# Side-chain changes in a nanobody designed against acylphosphatase

The target is a bacterial acylphosphatase: MPVSHMFISGRVQGVGFRYFVARLASKYSVCGFVRNLANGDVEVYAEGEEKELDEFRSKVKTGPSHALVVRVAENGVPIMSSNFKSFDILEDE

The starting nanobody, numbered sequentially like the target, is: QVQLQESGGGLVQAGGSLRLSCAASGSDFKLYEMGWYRQAPGKQREFVAISISGRTRYAGSVKGRFTISRDNAKNTVYLQMNSLEPEDTAVYYCNVLTSVENYWGQGTQVTVSA

This is the structural model for those sequences.
């Protein structure tokens, strides 16, 4: 099961980005979390099936219409099983 | 700028153990992903283990044998490798994902003899 971990920079807070990601996670059946960071970035961590996760990751990088994504720093890795049962919006860090 | 220093590789017989370390220079990496990848001769680099926000994830081939841990005070990630097999022979790379970019160490050779 692949993993996608992203730090997303730009005009990405205060534009509905976290809710956009949570809706995508539901649509593509991925688990994990999203949160705002104090440096202005959005952090996304997602686990899911390869095909759905690839589409999720691609859509997240586009962002909602109010956002401007300038940079995405990311890793993607395969794992055997997921430790998440849902996709959550976490407290800001 | 992030620099990674790996150590702990070497030659070991099958069934043995090694502990890899990777020290990351710079400021606090508590929020960042730290992990281990490996590359065997003639193969693509493959994931081994990651540590993110107190959570750990492993490749299926190493689960139950390898344990990743980190010491945030030292900005250091470890890989405890037990029950080593010849198929674990590879160059092991430390990796840190920050909000700026993905950083890689120089690699440390692990060789497991039958």
């Amino acid at each position: 099961m692949p993993v996608s971990h992203m730090f997303i920079s730009g005009r990405v807070q205060g534009v509905g980005f976290r809710y956009f990601v949570a809706r995508l996670a539901s649509k593509y059946s991925v688990c994990g979390f999203v949160r705002n960071l104090a440096n202005g970035d959005v952090e996304v961590y997602a686990e899911g099936e390869e095909k759905e996760l690839d589409e999720f990751r691609s859509k997240v990088k586009t962002g909602p219409s109010h956002a401007l994504v300038v940079r995405v720093a990311e890793n993607g890795v395969p794992i055997m099983s997921s430790n998440f049962k849902s996709f959550d919006i976490l407290e800001d860090e | 700028q992030v620099q990674l220093q790996e150590s702990g590789g070497g030659l070991v017989q099958a069934g043995g153990s090694l502990r890899l370390s990777c020290a990351a220079s710079g400021s606090d990496f508590k929020l960042y992903e730290m992990g281990w990848y490996r590359q065997a001769p003639g193969k693509q680099r493959e994931f081994v283990a990651i540590s993110i926000s107190g959570r750990t994830r492993y490749a299926g081939s190493v689960k139950g044998r390898f344990t990743i841990s980190r010491d945030n005070a030292k900005n250091t990630v470890y890989l405890q490798m037990n029950s080593l097999e010849p198929e674990d022979t590879a160059v092991y790379y430390c990796n840190v994902l920050t909000s700026v970019e993905n950083y890689w160490g120089q690699g440390t050779q692990v060789t497991v003899s039958a």

All structures and binding outcomes here are computed predictions, unsupported by experimental measurement.

## 1. L31->I/T98->V/S99->Y

The starting nanobody is not placed reliably on the target, so L31 in CDR1 and T98 and S99 in CDR3 have no assignable partners. Together, these mutations are predicted to weaken binding. The variant also lacks a settled position, and the loss cannot be traced to any one change.

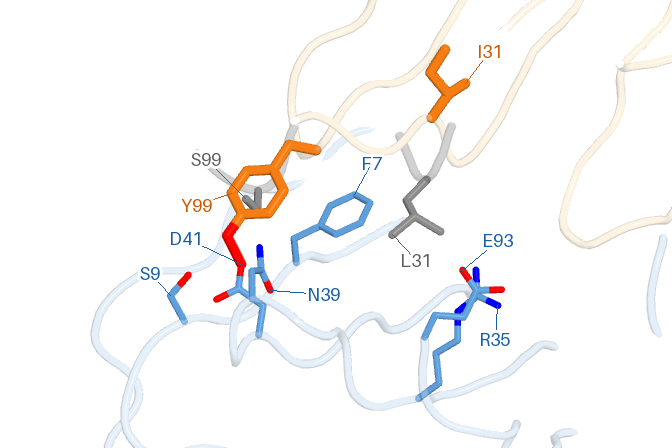
S99->Y and L31->I near target F7, R35, N39 and E93, with old side chains gray, new ones orange and target residues blue, as in all close-ups. Throughout, dashed lines are the polar contacts of just the one model drawn; the discussion ignores those that don't recur across predictions.

## 2. N95->L

Leucine replaces a polar amide at the base of CDR3, where contacts are undefined. Predicted affinity is lower. The placement remains uncertain and offers no explanation.

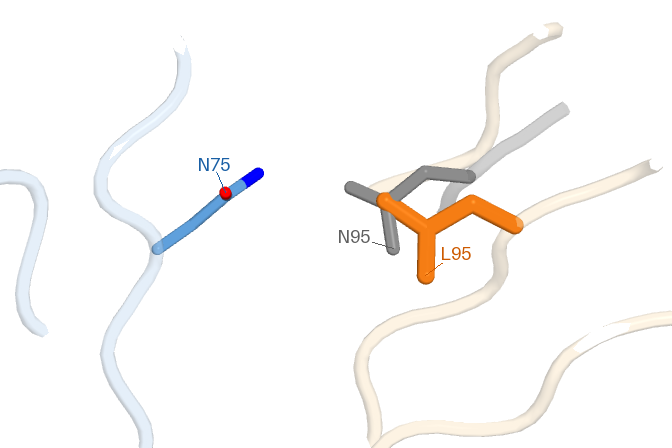
N95->L beside target N75.

## 3. L97->I

This CDR3 mutation moves a side-chain branch closer to the backbone, again at a residue without known partners. The calculation disfavors it. Shape may matter here, since the two residues are similarly hydrophobic, but no dependable interface is available to check.

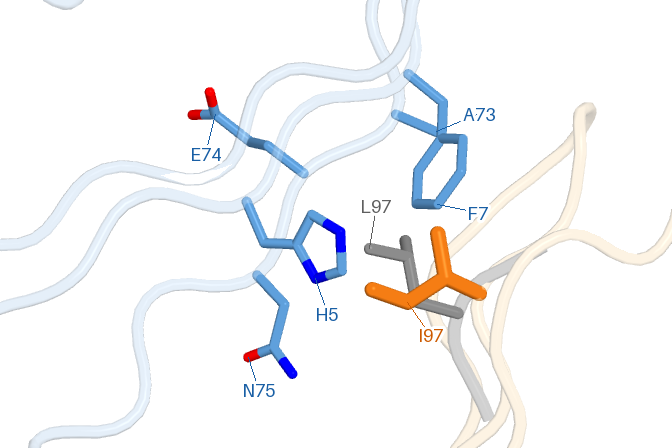
L97->I with target F7, A73, E74 and N75.

## 4. I50->F/T56->S/S99->H

Rings enter CDR2 and CDR3, and position 56 in CDR2 loses a methyl group; none of the original residues has established contacts. Predicted binding is reduced. The docking stays ambiguous, and the three effects cannot be separated.

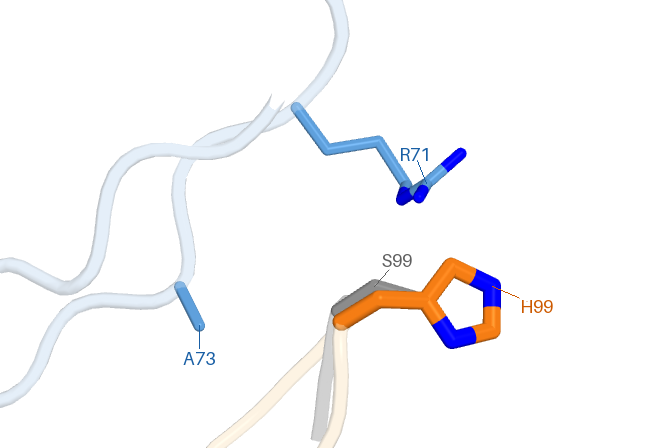
S99->H near target R71 and A73, with the earlier binder superposed.

## 5. I52->L

Isoleucine in CDR2, its partners likewise unresolved, gives way to its isomer. The exchange is predicted to weaken binding, with no trustworthy contacts to show why. The starting sequence remains the current lead.

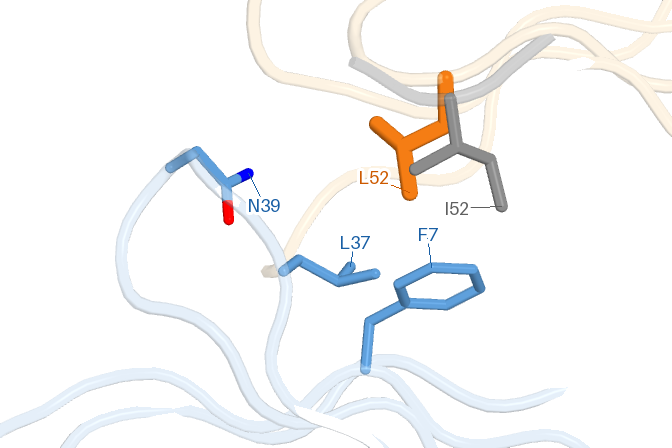
I52->L near target F7, L37 and N39, with the earlier binder superposed.

## 6. R57->F

A flexible, charged CDR2 residue with no defined contacts becomes aromatic. Predicted binding is greatly improved, and this variant becomes the current lead. The nanobody now adopts a well-defined position, with F57 against target Y45 and N83. The ring probably provides an anchor by covering nonpolar surface, without the cost of stripping water from a charge.

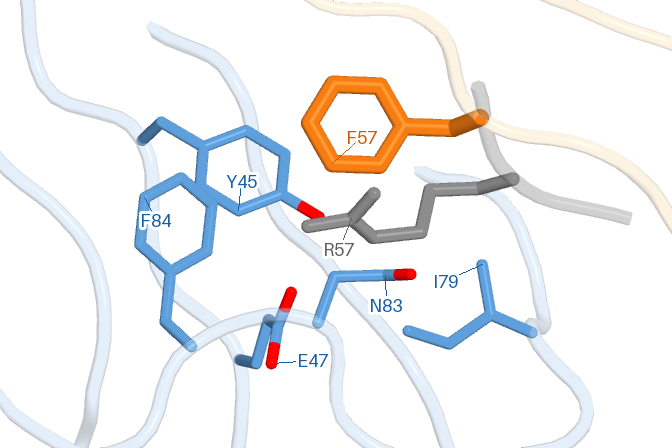
R57->F among target Y45, I79, N83 and F84.

## 7. S53->L

In CDR2 of the current lead, S53 touches target F33 and hydrogen-bonds to target R35 and E43. With leucine, predicted affinity is much lower. The defined binding mode disappears. The hydroxyl is gone, but the likelier difficulty is fitting a longer side chain into a confined site.

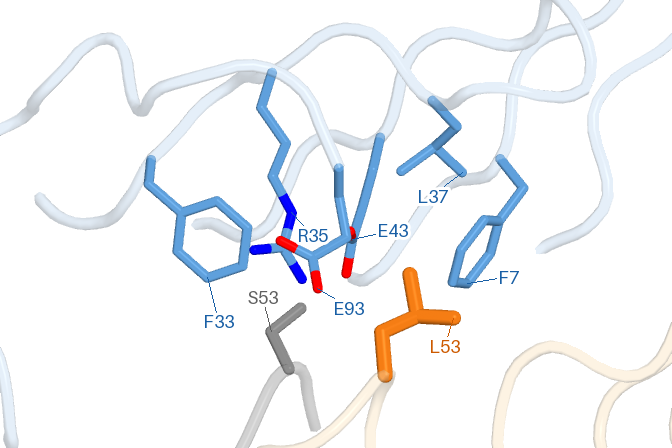
S53->L with target F33, R35, L37 and E43.

## 8. S53->Q

Glutamine offers a longer polar group in place of the serine that reaches target F33, R35 and E43. It is strongly disfavored by the calculation, and the complex again becomes uncertain. That polar and nonpolar replacements fare alike suggests a limit on length.

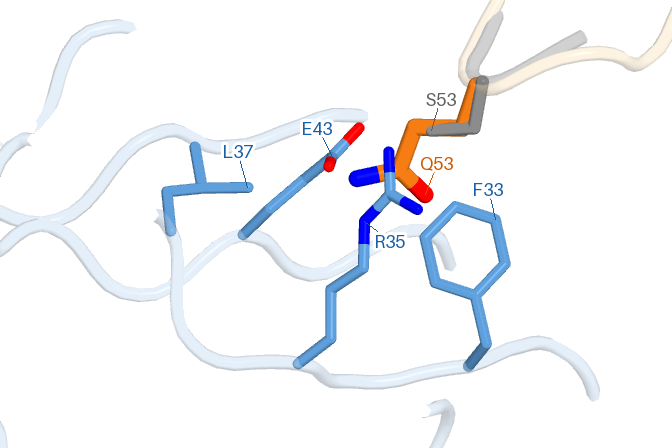
S53->Q superposed on the earlier pose, near target F33, R35 and E43.

## 9. L31->M

L31 in CDR1 rests against target E93. Methionine is predicted to weaken binding sharply, and the variant has no reliable placement. Leucine may help shape the loop, but its modest target contact does not explain so large an effect.

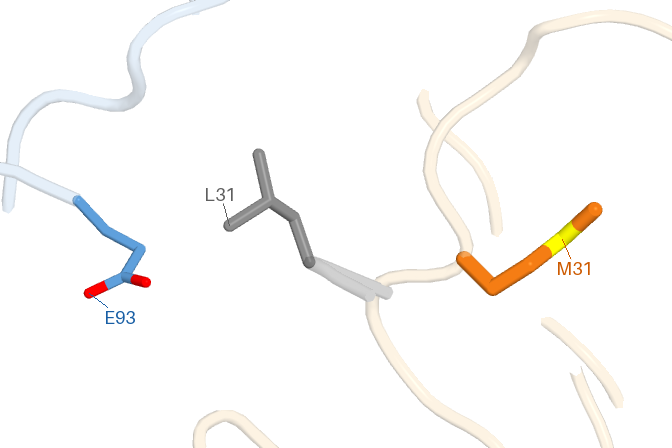
L31->M superposed on the earlier pose, beside target E93.

## 10. S99->Q

S99 in CDR3 hydrogen-bonds to target N39 and D41, and also makes a backbone hydrogen bond with target R71. Predicted binding is greatly reduced with glutamine. No stable arrangement emerges, perhaps because these partners suit a short polar group. The earlier tyrosine and histidine variants are consistent with this, though both carry other mutations.

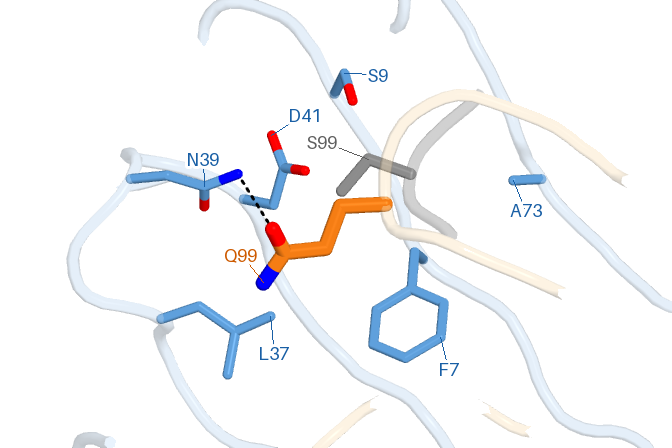
S99->Q with target F7, N39 and D41.

## 11. K30->R/E33->D/R55->L

In CDR1, K30 has no persistent partner, while E33 lies against target H5 and hydrogen-bonds to both it and target N75. R55 in CDR2 contacts target F84. The combination is favored by the calculation and becomes the current lead.

The shorter D33 preserves the glutamate's interactions, R30 finds no lasting partner, and L55 covers target Y45, N83 and F84. Binder F57 leaves target N83 and gains V77 and S81. Two hydrogen bonds are lost, from binder Y37 to target N75 and from binder S53 to target R35. Broader nonpolar contact by CDR2 may outweigh those losses, although no single mutation can be credited.

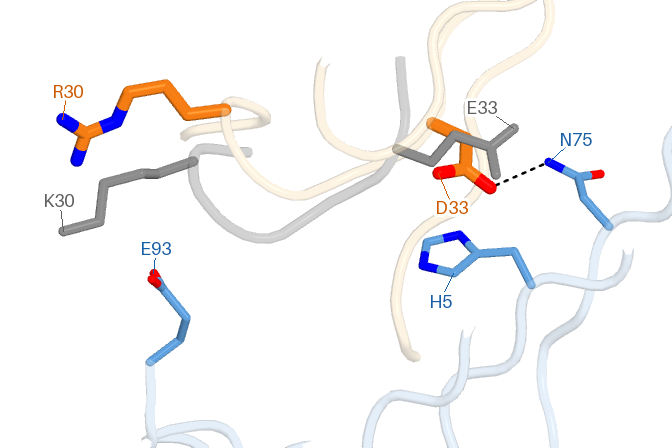
E33->D and K30->R with target H5, N75 and E93.

## 12. D33->H

Histidine replaces the CDR1 carboxylate that touches target H5 and hydrogen-bonds to H5 and N75. Predicted affinity is far lower, and the orientation of the nanobody becomes unclear. Aspartate and glutamate both bridge these target residues, which a bulkier, largely neutral ring probably cannot do.

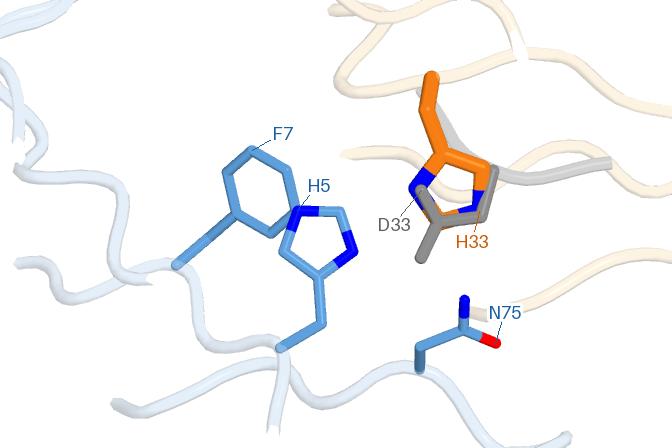
D33->H with target H5, F7 and N75.

## 13. S53->V

S53 in the current lead retains its hydrogen bond to target E43. Valine is predicted to strengthen binding and is carried forward. It gives up that bond but nestles against target H5, F33 and Y45, while binder L55 loses contact with target F84.

Set beside leucine and glutamine, this suggests that compactness matters more than polarity: valine can meet the surrounding rings without reaching much farther than serine. The comparison is imperfect, since the longer residues were tried on an earlier lead.

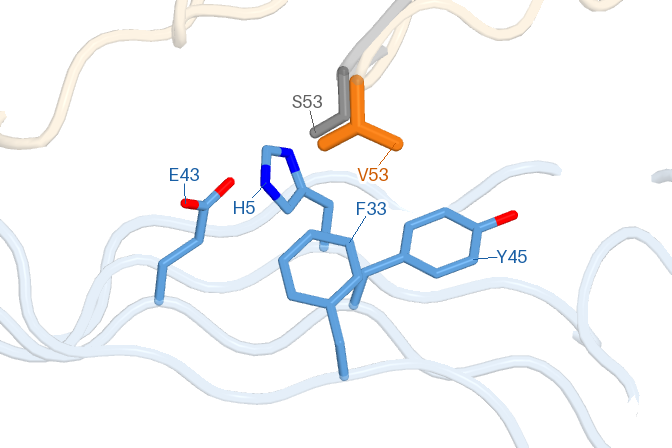
S53->V among target H5, F33, E43 and Y45.

## 14. F29->D

F29 in CDR1 makes no consistent contact with the target. With aspartate, predicted binding is improved, giving a new current lead. D29 does not engage the target either, but binder S99 gains a hydrogen bond to target N39 and binder L55 moves off target Y45. An indirect effect on loop conformation is possible; the contacts do not establish a cause.

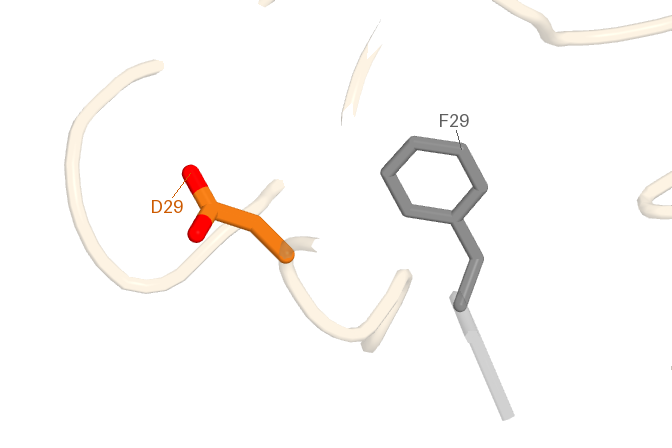
F29->D with the earlier binder superposed and no target residue close enough to draw.

## 15. D33->Y/F57->L/E101->F

D33 bridges target H5 and N75, F57 lies on target V3, V77 and S81, and E101 in CDR3 only grazes target A73. The triple mutation is strongly disfavored by the calculation.

The nanobody docks differently. Y33 touches target H5 and F7 and hydrogen-bonds to N75, L57 meets target Y45, N83 and F84, and F101 has no regular partner. Losing the carboxylate at 33 is a plausible cause, given the histidine result, but the smaller residue at 57 or the new ring at 101 could also contribute.

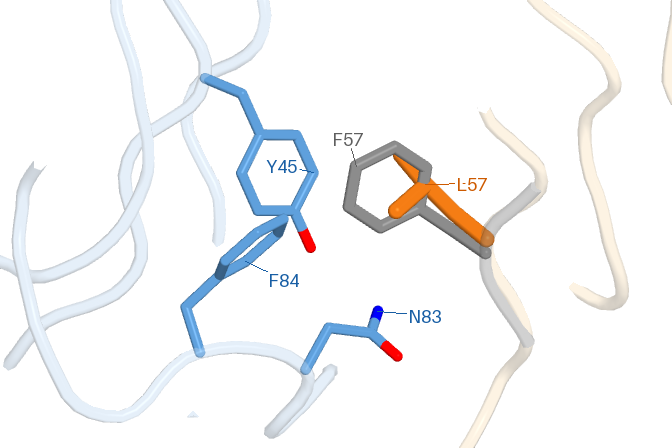
F57->L near target Y45, N83 and F84, with the earlier binder superposed.

## 16. L97->K

L97 in CDR3 spans target F7, A73, E74 and N75. Lysine is predicted to weaken binding substantially. It keeps the last three contacts and hydrogen-bonds to the backbone of target E74, but loses F7. Binder F47 and I50 both leave target V77, and binder N102 loses its own bond to the E74 backbone, although binder L55 and F57 gain target Y45.

The new polar contact apparently cannot repay the disturbed nonpolar fit. Together with the isoleucine result, this suggests that both leucine's shape and its hydrophobicity suit the site.

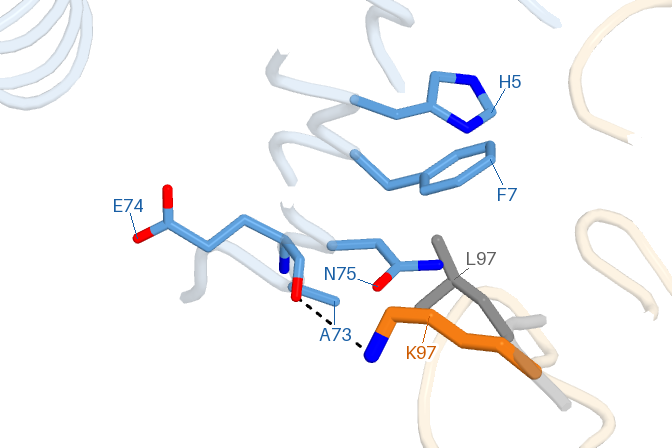
L97->K with target F7, A73, E74 and N75.

## What the target asks of a binder

The best design is variant 14, which carries F29->D/K30->R/E33->D/S53->V/R55->L/R57->F. It has a confidently modelled interface and much higher predicted affinity than the start.

Its sequence is: QVQLQESGGGLVQAGGSLRLSCAASGSDDRLYDMGWYRQAPGKQREFVAISIVGLTFYAGSVKGRFTISRDNAKNTVYLQMNSLEPEDTAVYYCNVLTSVENYWGQGTQVTVSA

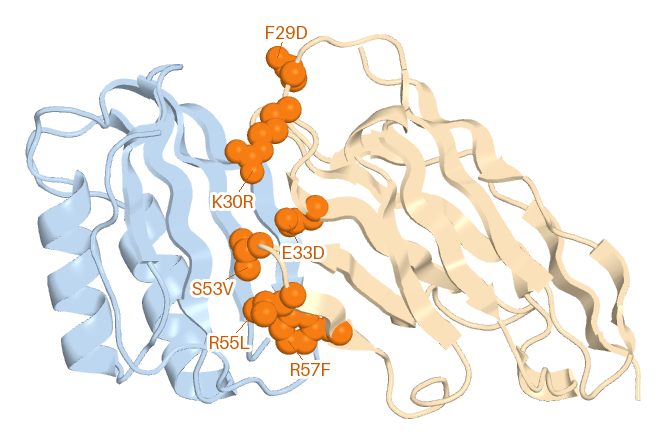
The final complex, with the target pale blue, the binder pale orange and side chains that differ from the start as orange spheres.

The predictions favor broad nonpolar coverage of the target's strands and adjoining loops. An aromatic residue at binder position 57, finally resting on target V3, V77 and S81, gives the clearest single gain. Position 53 suits a compact valine among target H5, F33 and Y45, and position 97 suits leucine across target F7 and A73 to N75. Binder I50 and framework F47 cover target V77, with F47 extending to P78 and I79. Binder I52 meets target H5 and Y45, L55 meets target N83, and Y32 meets target F7.

A few polar contacts complete the modelled interface. The calculation favors an acid at binder position 33 for target H5 and N75, and a small serine at 99, beside target F7 and bonded to N39. Binder N102 bonds to the backbone of target E74. Binder R30 forms a salt bridge with target E93 in the final model, but also lies near the like charge of target R35, and its separate value is untested.

The predictions argue against long side chains at binder positions 53 and 99, rings at 33 and a positive charge at 97. Even conservative exchanges at 31, 52 and 97 are disfavored, while the gain at 29 suggests that residues outside the interface also deserve attention.